A nanobody against a carrier domain-containing protein from Myroides

The starting design is a nanobody that lies across helices and a connecting loop of its target, a carrier domain-containing protein from Myroides. All structures and binding effects described here are computed predictions, not experimental observations.

The target sequence, possibly one domain of the protein, is: MQLVRQLEKDFQLSVASDLIFNAQTAEELVVETQFFLEKVAVNTPAKFSSLLYRIDVAEADINNLQAGNLAEYLEQVTFLVLKREFQKVYIRNTL

The starting nanobody, numbered sequentially rather than by an antibody scheme, is: QVQLQESGGGLVQAGGSLRLSCAASGSTSSIEATGWYRQAPGKEREFVAGITRRGNTYYADSVKGRFTISRDNDTVYLQMNSLKPEDTAVYYCAASLLLGPYNESLMDYWGQGTQVTVSS

Backbone model:
């Protein structure tokens, strides 16, 4: 799936070269992406910030999130990540 | 591992100006966002202004056009102009290791606060 490969590429370049996604369904992909984002945010915040810039999540979108705690923040960032990665795959396929 | 120290508070007449400073020390390269919050007696702490590592700035509506946040290396400044008695509060500097909204529960480090008193 092109979306999974796009996510792997971006996560490998910013977080760890051996990072692999195993998700086979959309629901699994949401859960797995959030899991990896949580680990990065907690353990290596500098890599988390680099990852968001690599994926090209807009700073304004992150700043406008309505999150009262880290868990809510990570849930919302996960959807911003997936949306942007999907857009990158879509644009590549329509040109 | 990050320590924040505010300075520049004091007593000032309405219409006057003050400049607050927030000096960061320790692992300051880890900071992604720095902000100012304030708490008046009997009120909840509220966001005032913030600046990110990339230099983007954000302001609460109540201070927009009157306050300016800026950064020089590890020191963040809040220039407060056209001060009103309603600006009277303890002002806190806060820093986050993550890029995100300026919600106080997401801030990782806090300073001790500096008093600003605006007399009418």
């Amino acid at each position: 799936m092109q979306l999974v490969r796009q996510l792997e590429k971006d996560f490998q370049l910013s977080v760890a070269s051996d990072l692999i996604f195993n998700a086979q369904t959309a629901e699994e992909l949401v859960v797995e992406t959030q899991f990896f984002l949580e680990k990065v945010a907690v353990n290596t915040p500098a890599k988390f910030s680099s990852l968001l810039y690599r994926i090209d999540v807009a700073e304004a979108d992150i700043n406008n999130l309505q999150a009262g705690n880290l868990a809510e923040y990570l849930e919302q960032v996960t959807f911003l990540v997936l949306k942007r990665e999907f857009q990158k795959v879509y644009i590549r396929n329509t040109l | 591992q990050v320590q924040l120290q505010e300075s520049g508070g004091g007593l000032v007449q309405a219409g006057g100006s003050l400049r607050l400073s927030c000096a960061a020390s320790g692992s300051t390269s880890s900071i992604e966002a720095t902000g100012w919050y304030r708490q008046a007696p009997g009120k909840e702490r509220e966001f005032v202004a913030g600046i990110t590592r990339r230099g983007n700035t954000y302001y609460a509506d109540s201070v927009k056009g009157r306050f300016t946040i800026s950064r020089d290396n590890d020191t963040v400044y809040l220039q407060m102009n056209s001060l009103k008695p309603e600006d009277t509060a303890v002002y806190y500097c806060a820093a986050s290791l993550l890029l995100g909204p300026y919600n106080e529960s997401l801030m990782d480090y806090w300073g001790q606060g500096t008093q600003v008193t605006v007399s009418s």

CDR3 supplies most of the interface. Its L97, L98, L99 and P101 cover a largely nonpolar surface that includes target P45, F48, I62, L65 and Y73, while its N103, S105 and L106 follow the target loop from A67 to N69. In CDR2, T52 and N56 hydrogen-bond to target E59, R54 rests on target Y53, and Y58 on target N63. In CDR1, E32 hydrogen-bonds to target S49. This design is the first reference, and any variant that improves on the reference replaces it.

Round 1 introduces N56S and N103T, and the variant is a stronger predicted binder than the reference. Serine keeps the hydrogen bond to target E59 with less packing. Threonine keeps the bond to the backbone of target A67 and adds contact with G68, plausibly through its methyl group, while binder L106 reaches target L70. Both edits carry forward.

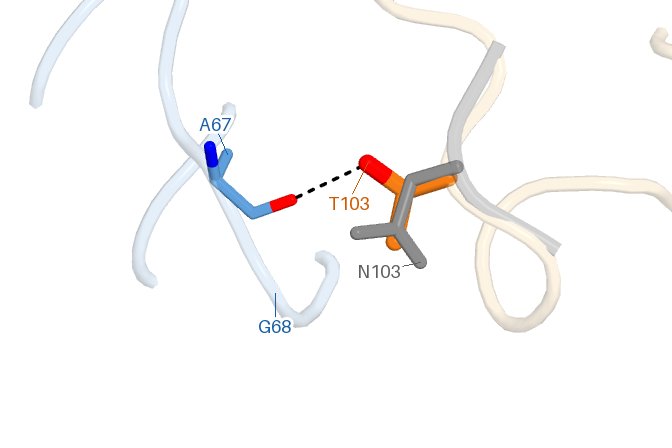
N103T beside target A67 and G68, with the old side chain gray, the new one orange and target residues blue. Only one of the repeated predictions is pictured each time, with dashes for its possible hydrogen bonds; the text follows the consensus of the predictions, so the two can differ.

Round 2 makes P101D and Y102K, and the modelled effect on binding is a large reduction. Binder P101 lies against target L65 and Y73, while binder Y102 only grazes target N63. The variant cannot be placed reliably. A charge on the proline's nonpolar seat is a plausible cause.

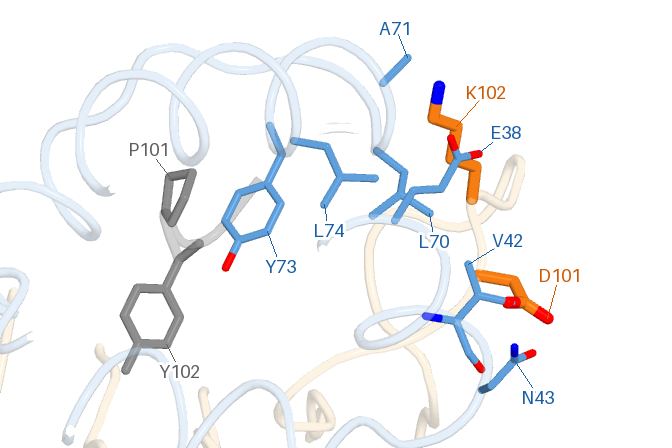
P101D and Y102K laid onto the earlier pose, with target E38, V42, N43, L70, A71, Y73 and L74.

In round 3, with Y102K and L106F, the predicted interaction is weakened. Lysine, like the tyrosine, merely brushes target N63. Phenylalanine exchanges target L70 for A67, and binder T103 loses its hold on target A67 and G68, suggesting that the ring crowds it off the loop.

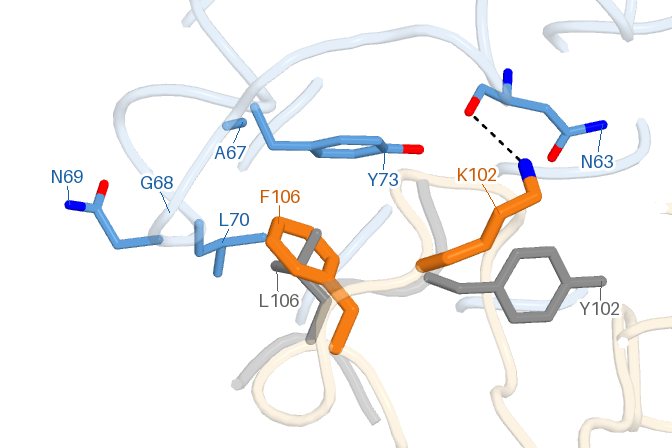
L106F and Y102K with target N63, A67 to L70, and Y73.

Round 4, combining E32D and L98I, gives a weaker predicted binder. The shorter aspartate still hydrogen-bonds to target S49 but no longer packs against it, and isoleucine trades target A41 for Y73. Binder L99 gains contacts with target S49 and Y53, apparently too little to compensate for the altered reach and branching.

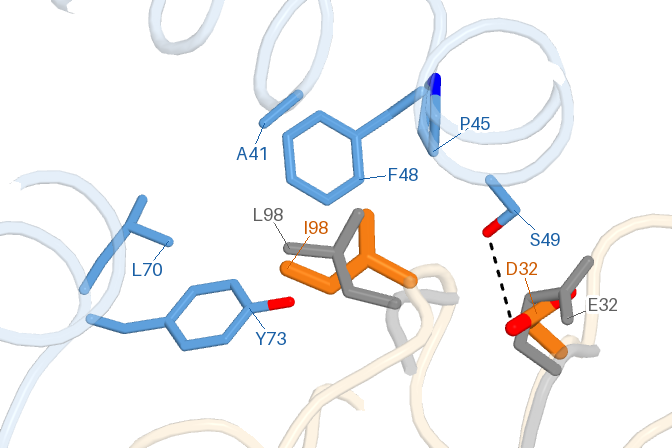
L98I and E32D with target A41, P45, F48, S49, L70 and Y73.

In round 5, the computed effect of R54H and L99N is a large reduction in binding. In the reference, the arginine leans on target Y53 and the leucine on target E59 and I62. No dependable arrangement emerges for the variant, though burying a polar amide beside target I62 may be costly.

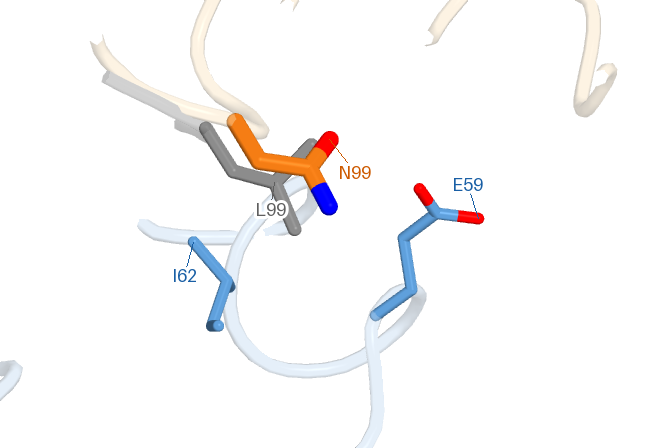
L99N laid onto the earlier pose, with target E59 and I62.

With Y58F and P101M in round 6, the modelled interaction is weakened. Phenylalanine still meets target N63, but methionine finds no lasting partner where proline touches target L65 and Y73. Binder R54 gains a hydrogen bond to target Y53, while binder T103 and S105 both lose target G68. Removing the rigid proline may loosen CDR3.

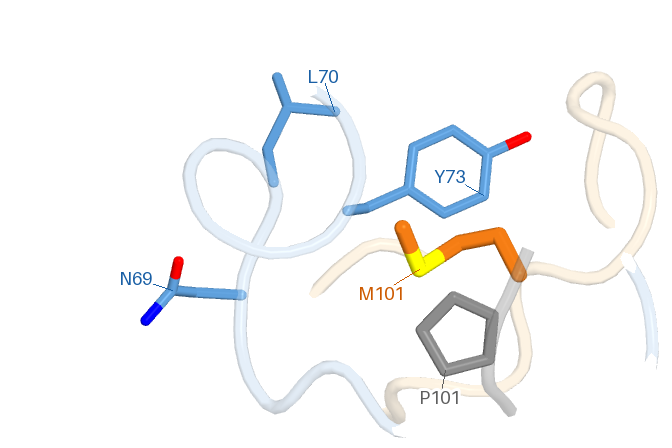
P101M with target N69, L70 and Y73, the old binder laid onto the new pose.

Round 7 brings T103I and S105F, and the variant is expected to be a far weaker binder. The original residues hydrogen-bond to the target backbone at A67 and G68. Neither replacement has a hydroxyl to offer that backbone, which may explain why the variant has no well-defined placement.

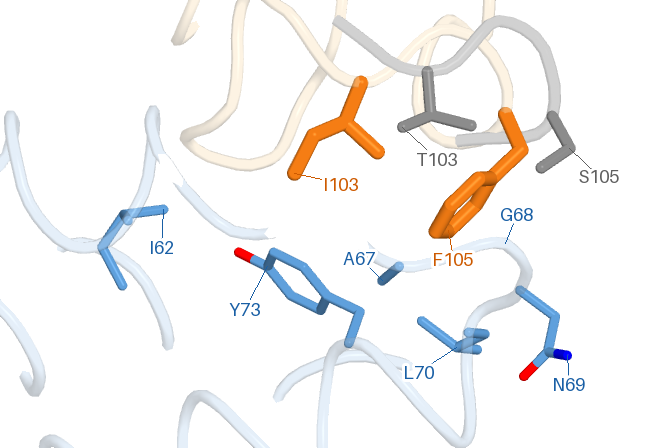
S105F and T103I with target I62, A67 to L70, and Y73.

Round 8 makes T52S and S105D, and the predicted effect on binding is an improvement. Serine retains the hydrogen bond to target E59 without threonine's packing, and aspartate gives up the bond to target G68, now only skimming it. These contacts do not explain the gain. Both edits enter the reference.

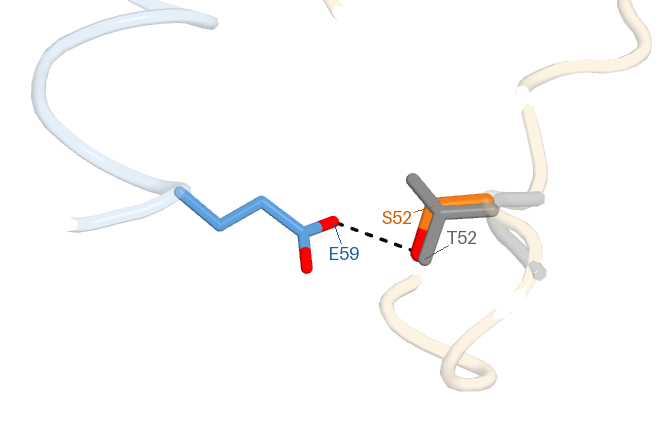
T52S beside target E59.

In round 9, with R54M and Y58N, the computed interaction is weakened. Methionine lies against target E59 instead of Y53. Asparagine loses the hydrogen bond that the tyrosine by now makes to target E59, and scarcely reaches N63. Binder S56 also releases target E59, so this carboxylate is probably left short of polar partners.

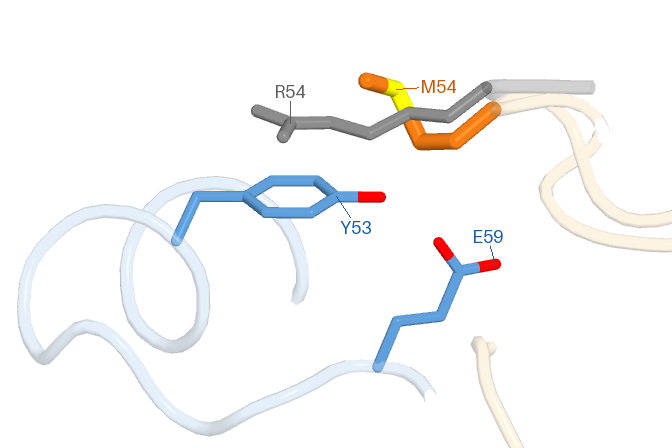
R54M with target Y53 and E59.

Round 10 makes the single edit L99P, which yields a stronger predicted binder. Proline preserves the backbone hydrogen bond to target Y73 and shifts the packing from target E59 and I62 to F48, while binder Y58 gains a hydrogen bond to target N63. Proline rings sit well against aromatic faces, and this one may also steady CDR3. The edit is kept.

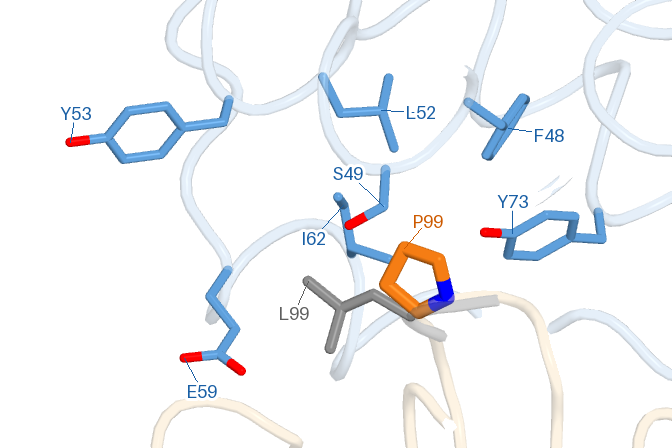
L99P among target F48, S49, L52, Y53, E59, I62 and Y73.

In round 11, the modelled effect of P101Q, Y102N and T103L is a large reduction in binding. The tyrosine has little contact to lose, but the proline covers target L65 and Y73, and the threonine bonds to the backbone of target A67. The variant's placement is uncertain, perhaps because a rigid ring and a hydroxyl disappear together.

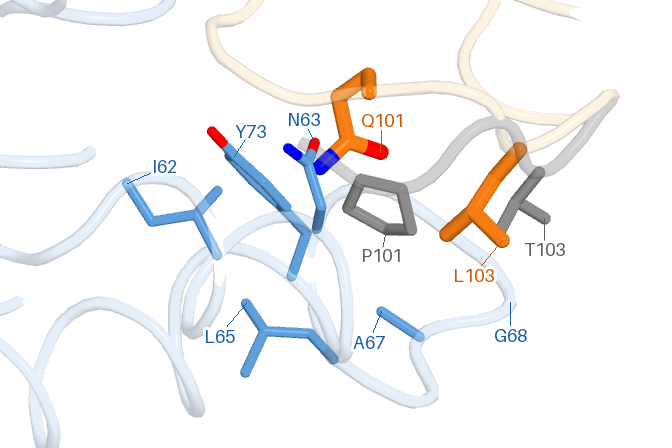
P101Q and T103L laid onto the earlier pose, with target I62, N63, L65, A67, G68 and Y73.

With Y102K and D108R in round 12, the predicted interaction is strengthened. Where tyrosine hardly meets target N63, lysine hydrogen-bonds to target N64 and lies along N64 and Q66. Binder position 108 has no persistent contact before or after. Nearby, binder P99 gains target I62, while binder P101 leaves target L65. The same lysine finds no such partners in round 3, so its value seems to depend on the surrounding sequence. Both edits carry forward.

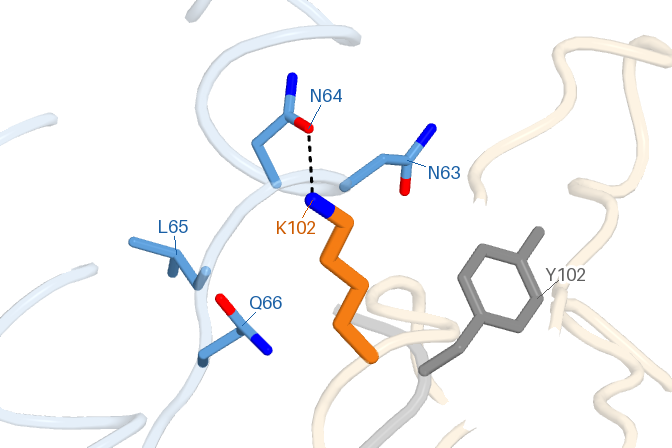
Y102K beside target N63, N64, L65 and Q66.

Round 13 combines T34M, Y58G and P101F, giving a stronger computed binder. Binder position 34 stays off the interface, glycine surrenders the tyrosine's contacts with target N63 and N64, and phenylalanine touches target N63, as the proline now does. Binder R54 regains target Y53. Removing one ring may make room for another, but the contacts offer no clear explanation. All three edits are retained.

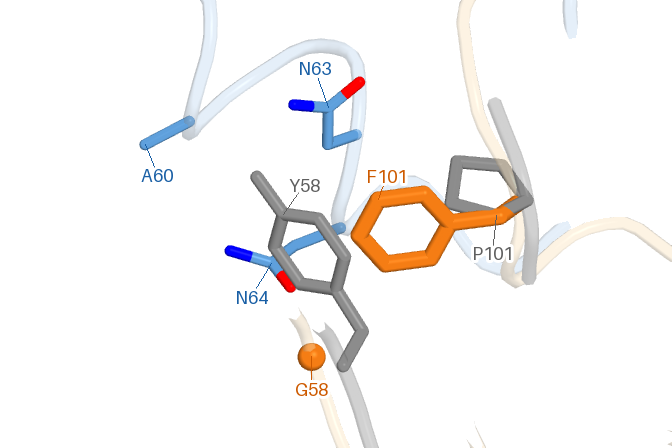
Y58G and P101F with target A60, N63 and N64.

Round 14 makes R54N, L98Y and T103L, and the expected effect on binding is a large reduction. Asparagine bonds to target E59 but leaves Y53, and tyrosine bonds to the backbone of target A41 but leaves P45. Leucine touches target Y73 in place of threonine's bonds to the target backbone at L65 and A67, and binder K102 loses target N64. The weakened grip on the loop plausibly outweighs the new contacts.

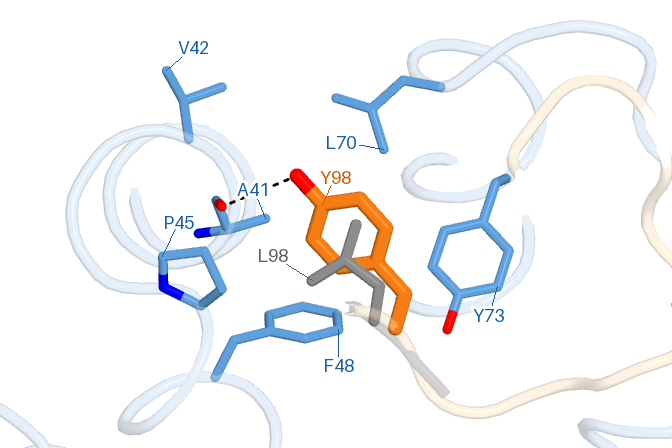
L98Y among target A41, V42, P45, F48, L70 and Y73.

In round 15, with L97F, F101H and D105T, the modelled interaction is weakened. The first two positions keep their partners, target P45 and N63. Binder D105 by now bonds to the backbone of target L70, whereas its replacement bonds to that of target A67, which binder T103 loses. The two threonines may compete for one site.

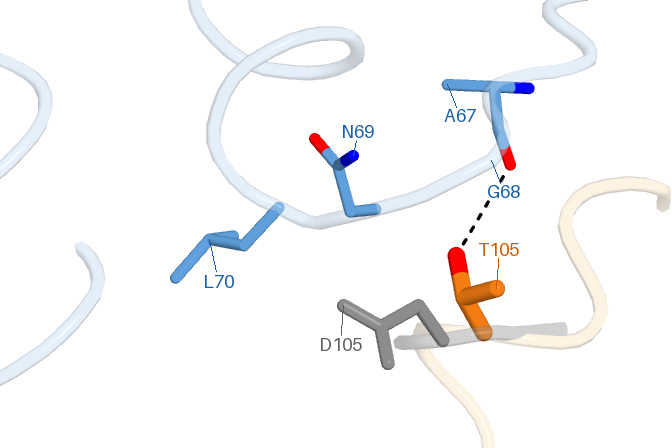
D105T beside target A67, G68, N69 and L70.

Round 16 makes K102G alone, and the variant is a weaker predicted binder. The lysine's contacts with target N64 and Q66 vanish, and binder T103 loses its bonds to target L65 and A67. The lysine therefore appears both to engage the target and to position its neighbor, which flexible glycine may fail to do.

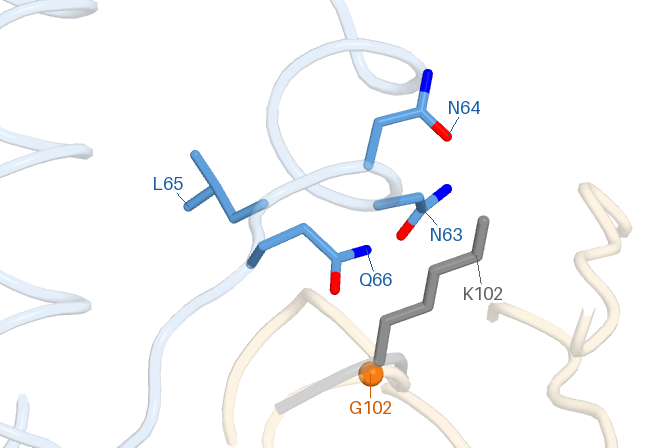
K102G beside target N63, N64, L65 and Q66.

The best design is the reference from round 13, predicted to bind far better than the start. It carries T34M, T52S, N56S, Y58G, L99P, P101F, Y102K, N103T, S105D and D108R.

Its sequence is: QVQLQESGGGLVQAGGSLRLSCAASGSTSSIEAMGWYRQAPGKEREFVAGISRRGSTGYADSVKGRFTISRDNDTVYLQMNSLKPEDTAVYYCAASLLPGFKTEDLMRYWGQGTQVTVSS

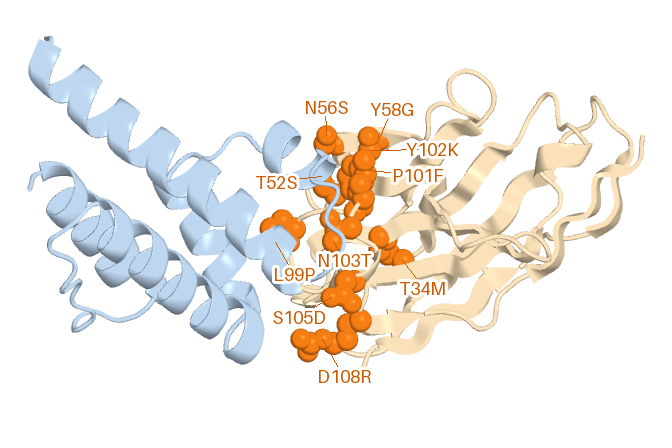
The whole final complex, with the target pale blue, the binder pale orange and side chains that differ from the start as orange spheres.

Against this target, the predictions favor a CDR3 with a nonpolar stretch followed by a polar one. Binder L97, L98 and P99 cover target A41, P45, F48 and I62, binder F101 meets target N63, and binder L106 meets target Y73. Binder K102 offers a long hydrogen-bond donor to target N64, while the short polar T103 and D105 of the binder engage the target backbone at L65, A67 and L70. Outside CDR3, the favored design keeps binder E32 on target S49, a small hydroxyl at binder 52 for target E59, and binder R54 across target Y53 and E59. Only P99 and K102 are supported by single edits.

The disfavored changes mostly come in combinations, so their lessons are less certain. Every variant with a nonpolar residue at binder 103 is predicted to bind far worse. The predictions also argue against polar side chains at binder 99 or 101, reshaping the leucines at 98 and 106, replacing R54, and glycine at 102.